On the adapter protein ClpS from an unclassified Planctomycetota bacterium, the nanobody studied here covered a surface in two parts: a loop bearing acidic side chains, and an adjoining helical face rich in methionine.

The target sequence was: MPGTIVLDEPETVDEERLAPLWKVICHDDPITTMEFVVDMLTKIFRQPMPRAMELMLRVHMQGSAVIGLWPESVARKKVNRAHAMARAQLFPLTLSLEKDE

The starting nanobody sequence was: QVQLQESGGGLVQAGGSLRLSCTASGRTFSSYIMGWFRQAPGKDREFVAAIISLGGITDNAGSVKGRFTISRDNAKNTVYLQMNSLKPEDTAVYYCAAGRSMGFRGPEYIDYWGQGTQVTVSS

Here is the predicted structure of the unmutated complex.
Amino acid sequence: MPGTIVLDEPETVDEERLAPLWKVICHDDPITTMEFVVDMLTKIFRQPMPRAMELMLRVHMQGSAVIGLWPESVARKKVNRAHAMARAQLFPLTLSLEKDE
Amino acid sequence: QVQLQESGGGLVQAGGSLRLSCTASGRTFSSYIMGWFRQAPGKDREFVAAIISLGGITDNAGSVKGRFTISRDNAKNTVYLQMNSLKPEDTAVYYCAAGRSMGFRGPEYIDYWGQGTQVTVSS
């Protein structure tokens, strides 16, 4: 978990410690445009433009990048929205989930 | 449509330098990833370097390890490849390329190609 205590419920340190987080991973592909990836990261994952550009470049140069960590249900919703947005433009962009262990 | 015109190729001795230029015509030069590929005789076309329109960030193939520098001048719609410390293995036809996809390193995903300019490095 990142070093901040910014959660919806500030008194829930024990709940935060007990709730497993999941990595959301964005994967490279040769069809999806760079502009689409940046747009998806800003709109769905709320990444500021400089960070969205950095993540997109990491996906391009390294094959994949971890976008961030979220509780499982939130991560799945964000991934589903990202896939729907991509498929609407016929892009094969794929995001995956991995339990943070 | 985008047309790409290369210049600056030629014959140079090993250890020397050349600067390639590629001028683009078209309405969206600033929105494209611009870059260079090369093809040696009997080899596949391979990625050399790219400069990404957002922020001027560059991507270089390992084989040109800080010897080649890509830059762009959006006012002139021109991308440059400065090639220093040239080696005989750099001998190839160099192609300017323009694309938008994350697959830019792959030649099959390039939107537009230049005609190519020969670079020959003698030992």
């Amino acid at each position: 978990m990142p070093g901040t205590i910014v959660l919806d419920e500030p008194e829930t340190v024990d709940e935060e410690r007990l709730a497993p987080l999941w990595k959301v991973i964005c994967h490279d592909d040769p069809i999806t445009t760079m502009e689409f990836v940046v747009d998806m990261l800003t709109k769905i994952f709320r990444q500021p433009m400089p960070r969205a550009m950095e993540l997109m470049l990491r996906v391009h140069m390294q094959g994949s990048a971890v976008i961030g960590l979220w509780p499982e249900s939130v991560a799945r919703k964000k991934v589903n929205r990202a896939h729907a947005m991509a498929r609407a433009q016929l892009f094969p962009l794929t995001l995956s989930l991995e339990k943070d262990e | 449509q985008v047309q790409l015109q290369e210049s600056g190729g030629g014959l140079v001795q090993a250890g020397g330098s050349l600067r390639l230029s590629c001028t683009a015509s078209g309405r969206t030069f600033s929105s494209y990833i611009m870059g260079w590929f090369r093809q040696a005789p009997g080899k596949d076309r391979e990625f050399v370097a790219a400069i990404i329109s957002l922020g001027g960030i560059t991507d270089n193939a390992g084989s040109v390890k800080g010897r080649f520098t890509i830059s762009r001048d959006n006012a002139k719609n021109t991308v440059y490849l400065q090639m220093n410390s040239l080696k005989p293995e750099d001998t190839a036809v160099y192609y300017c390329a323009a694309g938008r996809s994350m697959g830019f390193r792959g030649p099959e995903y390039i939107d537009y190609w230049g005609q190519g300019t020969q670079v020959t490095v003698s030992s």

All structures and binding outcomes described here were computed rather than measured. Residues are numbered sequentially along each chain, not by an antibody scheme, and each variant was made from and compared with the best design so far, called the template.

In the starting model, the binder's I33 in CDR1 and I52, L54 and I57 in CDR2 lay against a hydrophobic patch formed by target M34, M53 and L57. CDR3 ran along the target loop from D28 to T33, with binder M102 lodged between that loop and the helices.

The first variant combined I to L at position 52 with M to Q at position 102, and was predicted to bind worse. Binder I52 had touched target M34 and L57, while M102 had rested among target D28, T32, M34 and V37. The variant could not be placed reliably on the target. A polar amide may be costly in the partly hydrophobic site around position 102, but the two edits were not separated.

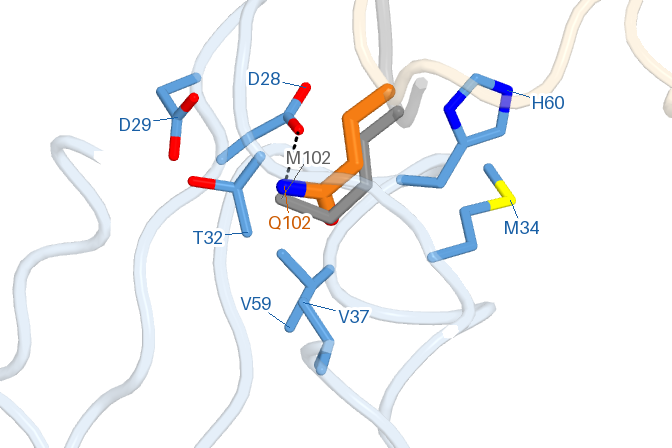
The M to Q edit at position 102 is shown with the old side chain in gray, the new one in orange, and target residues including D28, T32, M34 and V37 in blue. These views use one predicted model apiece and draw its polar contacts as dashes; the text follows the consensus of the predictions, so the two can differ.

Changing D to Y at position 59 left predicted binding about the same. This CDR2 aspartate had formed a hydrogen bond to target H60 and touched M61. Tyrosine preserved both interactions and also leaned against H60, which suggested that a negative charge was not essential here. The template kept its aspartate.

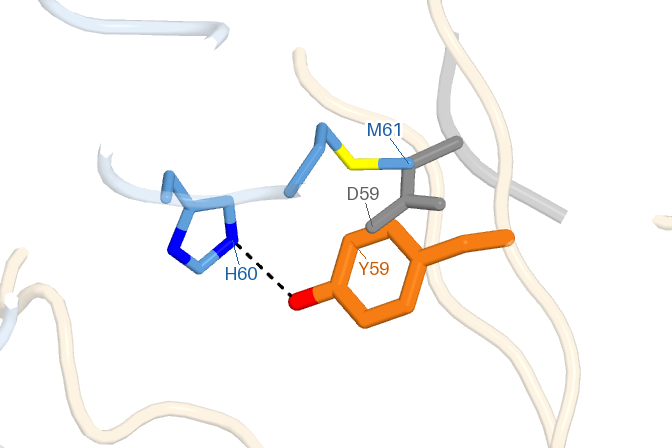
The D to Y edit at position 59 is shown beside target H60 and M61.

An edit of G to F at position 103 was expected to hurt binding. The CDR3 glycine had only grazed target D29 and P30, and with phenylalanine no dependable model of the complex emerged. There may have been too little room for a ring, or the loop may have needed the backbone freedom of glycine.

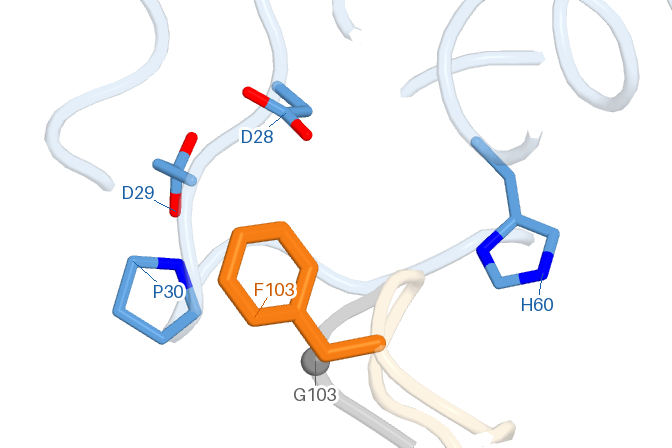
The G to F edit at position 103 is shown with target D28, D29, P30 and H60.

The variant with I to L at position 33 was predicted to bind worse. The CDR1 isoleucine had sat against target M34, whereas the leucine variant had no well-defined placement. Since these side chains are equal in size and similarly hydrophobic, the position of the branch probably mattered.

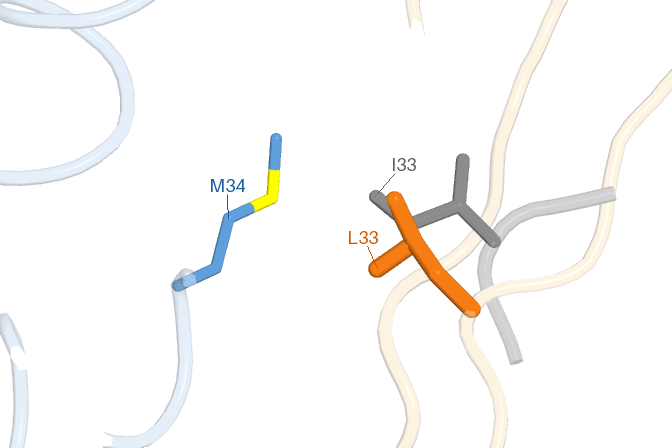
The I to L edit at position 33 is shown next to target M34.

Changing S to D at position 101 was expected to hurt. This CDR3 serine had made a hydrogen bond to the backbone of target P30 and touched I31. The new contacts could not be established, but aspartate ordinarily cannot donate a side-chain hydrogen bond, and its charge may have been unwelcome near target D28 and D29.

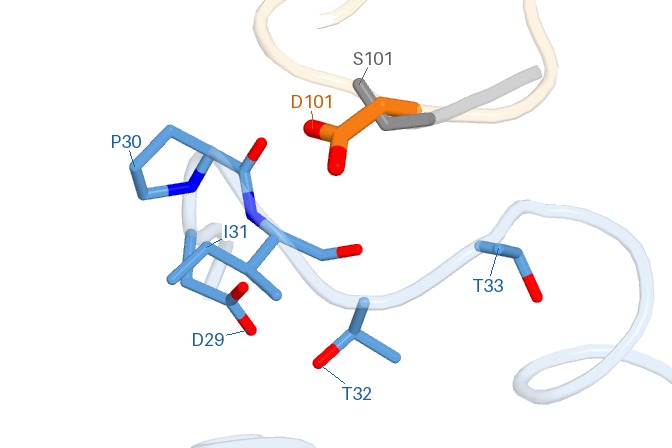
The S to D edit at position 101 is shown along target residues D29 to T33.

With F to H at position 104, the nanobody was predicted to bind worse. The CDR3 phenylalanine had made only glancing contact with target H60, and the variant's position on the target was uncertain. The contacts did not explain this result.

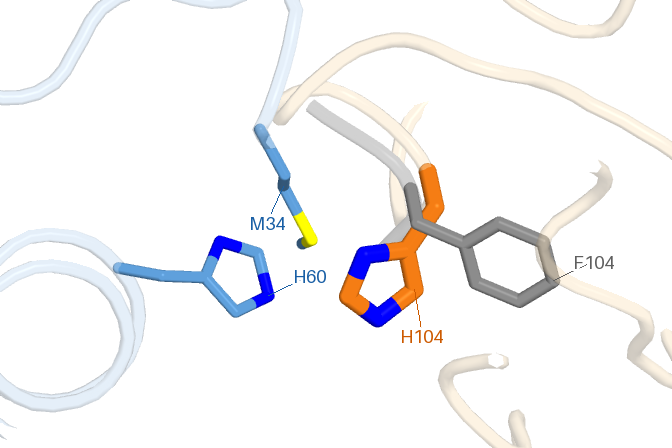
The F to H edit at position 104 is shown with target M34 and H60.

Pairing M to Q at position 102 with Y to H at position 109 was expected to hurt binding. Both edits put more polar groups into CDR3, one where methionine had met target M34 and V37, the other where tyrosine had covered target P30 and I31. No trustworthy arrangement of the complex resulted. Both variants containing Q102 had now fared poorly, which cast suspicion on glutamine without isolating its effect.

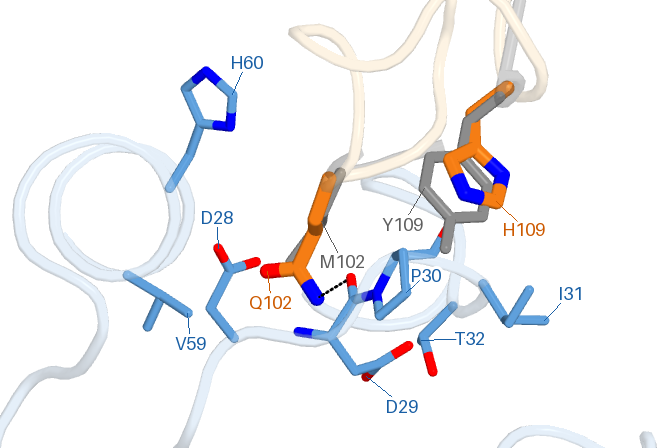
The edits M to Q at position 102 and Y to H at position 109 are shown with target D28 to T32, V59 and H60.

A variant carrying S to I at position 101 and M to L at position 102 was predicted to bind worse. Isoleucine removed the hydroxyl that had bonded to the backbone of target P30, while leucine put a branched side chain where flexible methionine had fitted against target M34 and V37. Either could have been responsible, and the model was too uncertain to show new contacts.

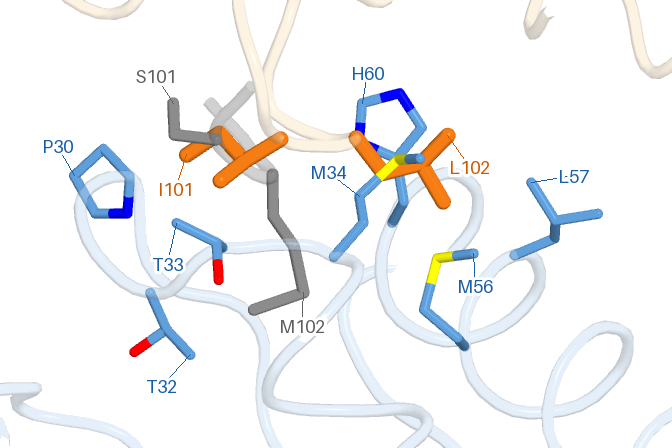
The edits S to I at position 101 and M to L at position 102 are overlaid on the template's pose, near target P30, T32, M34 and H60.

Combining S to D at position 101 with G to P at position 103 was expected to hurt. The original residues had both lain by target P30, and the variant found no convincing fit. Aspartate had already been unfavorable alone, so any further cost from the rigid proline remained unknown.

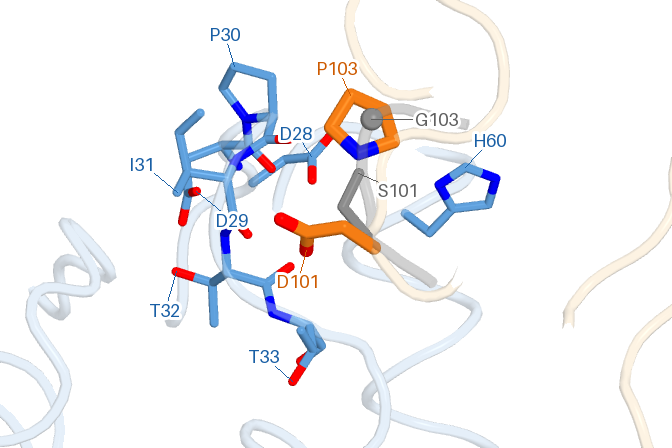
The edits S to D at position 101 and G to P at position 103 are overlaid on the template's pose, beside target D28 to T33 and H60.

Edits of L to W at position 54 and D to L at position 59 together made little difference to predicted binding. In CDR2, tryptophan kept the contact with target M53 and reached M34 and M56 as well. Binder L59 still touched target M61 but gave up the hydrogen bond to H60. A gain may have offset a loss, or both edits may have been neutral, and neither was kept.

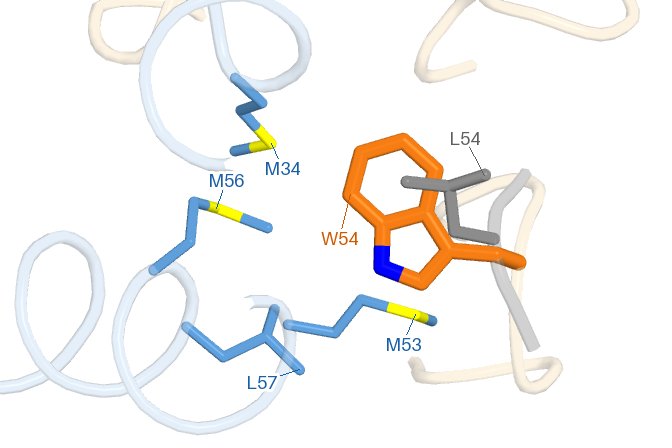
The L to W edit at position 54 is shown with target M34, M53, M56 and L57.

The variant with R to Y at position 100 and R to K at position 105 was predicted to bind worse. In CDR3, R100 had shared a main-chain hydrogen bond with target M34, and R105 had lain against target H60. The variant could not be positioned with confidence. Both interactions were in principle open to the new residues, so the cause remained unclear.

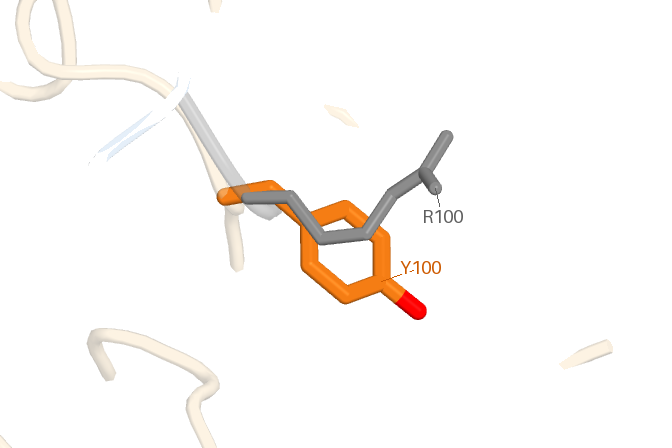
The R to Y edit at position 100 is shown with no target residue near enough to be drawn.

With I to A at position 33 and G to R at position 55, the nanobody was predicted to bind much better. Alanine still touched target M34. In CDR2, glycine had scarcely reached target M53, whereas arginine lay against both P50 and M53, a reminder that its long side chain offers packing surface as well as charge. Elsewhere, binder S31 gained contact with target E35, and binder M102 with target M56 and H60. Broader coverage of the helical face plausibly explained the gain, though this variant could not apportion it between the edits. It became the template.

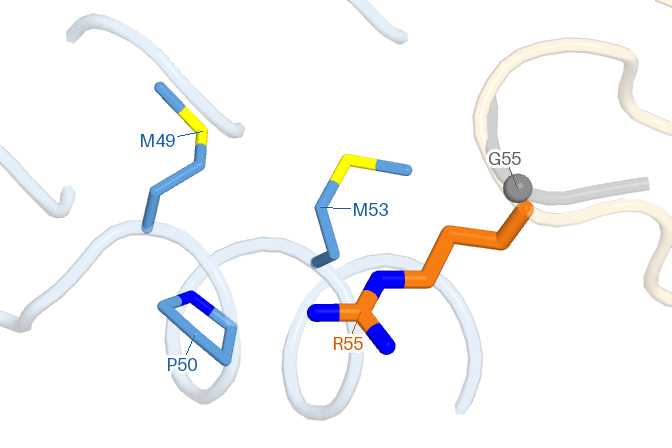
The G to R edit at position 55 is shown with target M49, P50 and M53.

Changing M to I at position 102 along with G to R at position 106 was expected to help. Isoleucine retained the backbone hydrogen bonds to target T32 and H60 and the packing against M34, V37, M56, V59 and H60, and it added packing against D28 and T32. Arginine formed a salt bridge with target D28 from a CDR3 position that had made no consistent contact.

Other contacts shifted too. Binder S53 gained a hydrogen bond to target E35, and binder S101 bonded to the backbone of target D29 and pressed against P30. Binder S31, A33 and I52 drew away from target E35, M34 and L57, respectively. Charge pairing and a snugger fit may both have contributed, and both edits entered the template.

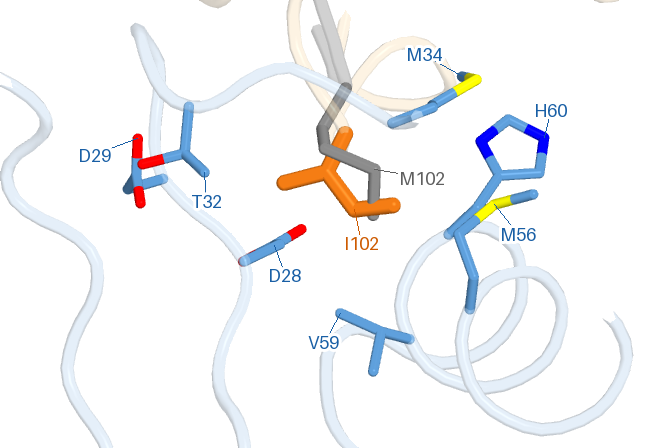
The M to I edit at position 102 is shown among target residues including D28, T32, M34, M56 and H60.

The variant with I to L at position 102 and F to Y at position 104 was predicted to bind much worse. Leucine kept the backbone hydrogen bonds but no longer packed against target V59 and H60, while tyrosine settled onto target M34 and H60, which phenylalanine had only brushed. Binder S53 lost its bond to target E35, binder R105 left target M61, and binder S101 moved its hydrogen bond from target D29 back to P30. Leucine at position 102 had now appeared in two unfavorable variants, hinting at a poor shape for the site, although it was never tested alone.

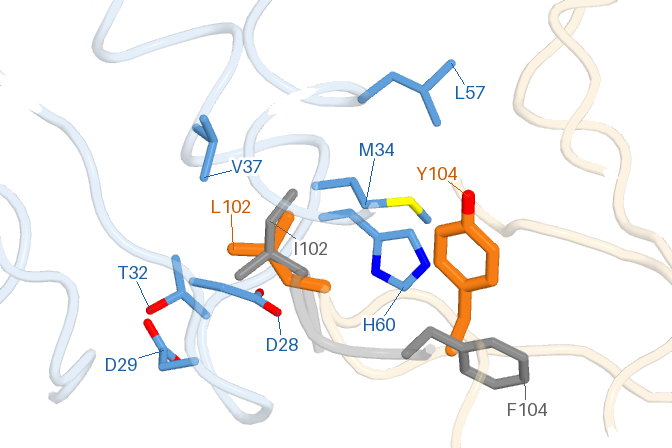
The edits I to L at position 102 and F to Y at position 104 are shown with target residues including T32, M34, V37 and H60.

Together, R to L at position 100 and Y to T at position 109 were expected to hurt binding greatly. In this template, R100 had rested against target T33, whereas leucine made a main-chain hydrogen bond with target M34. Binder Y109 had spanned target D29 and P30, but the smaller threonine reached only P30. The bond from binder S53 to target E35 also disappeared. Thinner coverage of the acidic loop and the loss of a nearby positive charge were both plausible causes, and the template was unchanged.

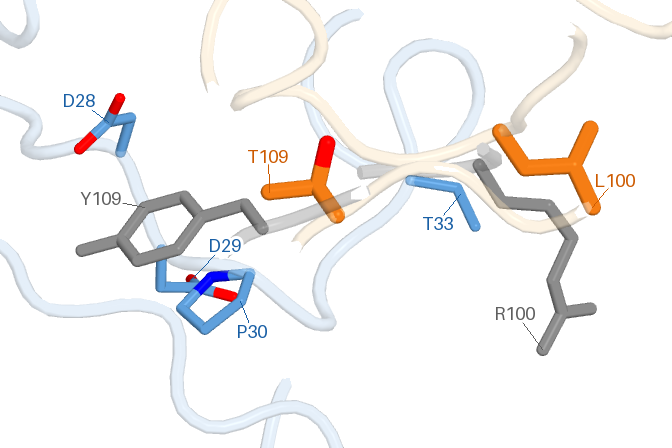
The edits R to L at position 100 and Y to T at position 109 are shown with target D28, D29, P30 and T33.

With A to I at position 33, the nanobody was predicted to bind better. Alanine had by then been left almost out of reach of target M34, and restoring isoleucine recovered that contact, although binder I102 lost its packing against target T32. This variant became the template. The result suggested that the earlier paired gain had owed more to R55 than to A33, with the caveat that CDR3 had changed in between.

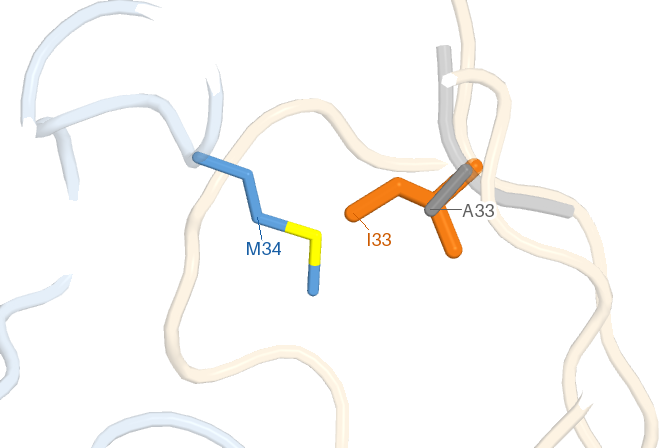
The A to I edit at position 33 is shown next to target M34.

That template was the best design overall, with a confidently modelled interface, and it was predicted to bind much better than the starting nanobody. It carried G to R at position 55, M to I at position 102 and G to R at position 106.

Its sequence was: QVQLQESGGGLVQAGGSLRLSCTASGRTFSSYIMGWFRQAPGKDREFVAAIISLRGITDNAGSVKGRFTISRDNAKNTVYLQMNSLKPEDTAVYYCAAGRSIGFRRPEYIDYWGQGTQVTVSS

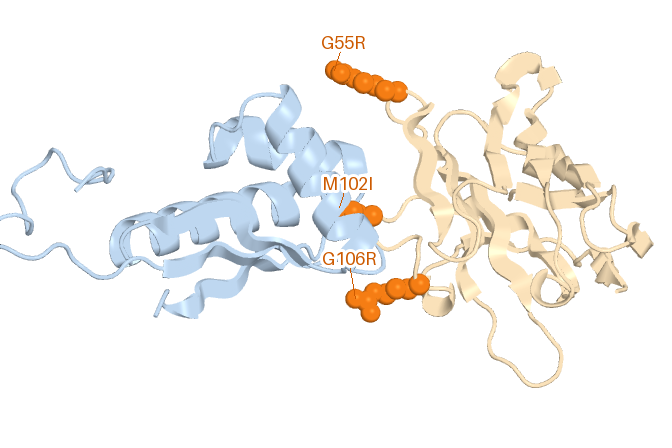
The whole final complex is shown with the target in pale blue, the binder in pale orange and the side chains that differ from the start as orange spheres.

For this surface of ClpS, the predictions favored a binder anchored by a hydrophobic residue at position 102, isoleucine in the best design, with its side chain among target M34, V37, M56 and V59 and its backbone bonded to T32 and H60. Along the acidic loop, they favored a small hydrogen-bond donor at binder position 101, glycine at 103, arginine at 106 to pair with target D28, and tyrosine at 109 over target D29 and P30. Binder R100, F104 and R105 were best retained, although the evidence for positions 100, 102, 105, 106 and 109 came only from paired edits.

On the helical face, the favored design placed binder I33 and I52 against target M34, L54 against target M53 and I57 against target L57, with the hydroxyl-bearing S53 bonded to target E35. Binder R55 accompanied a large predicted gain, though it was not among the final model's main contacts. Position 59 accepted either aspartate or tyrosine beside target H60 and M61. The predictions argued against aspartate at binder position 101, phenylalanine at 103, histidine at 104 and leucine at 33, and less directly against glutamine or leucine at 102. Around target M34, they favored hydrophobic side chains of a particular shape, so that even leucine was no safe substitute for isoleucine.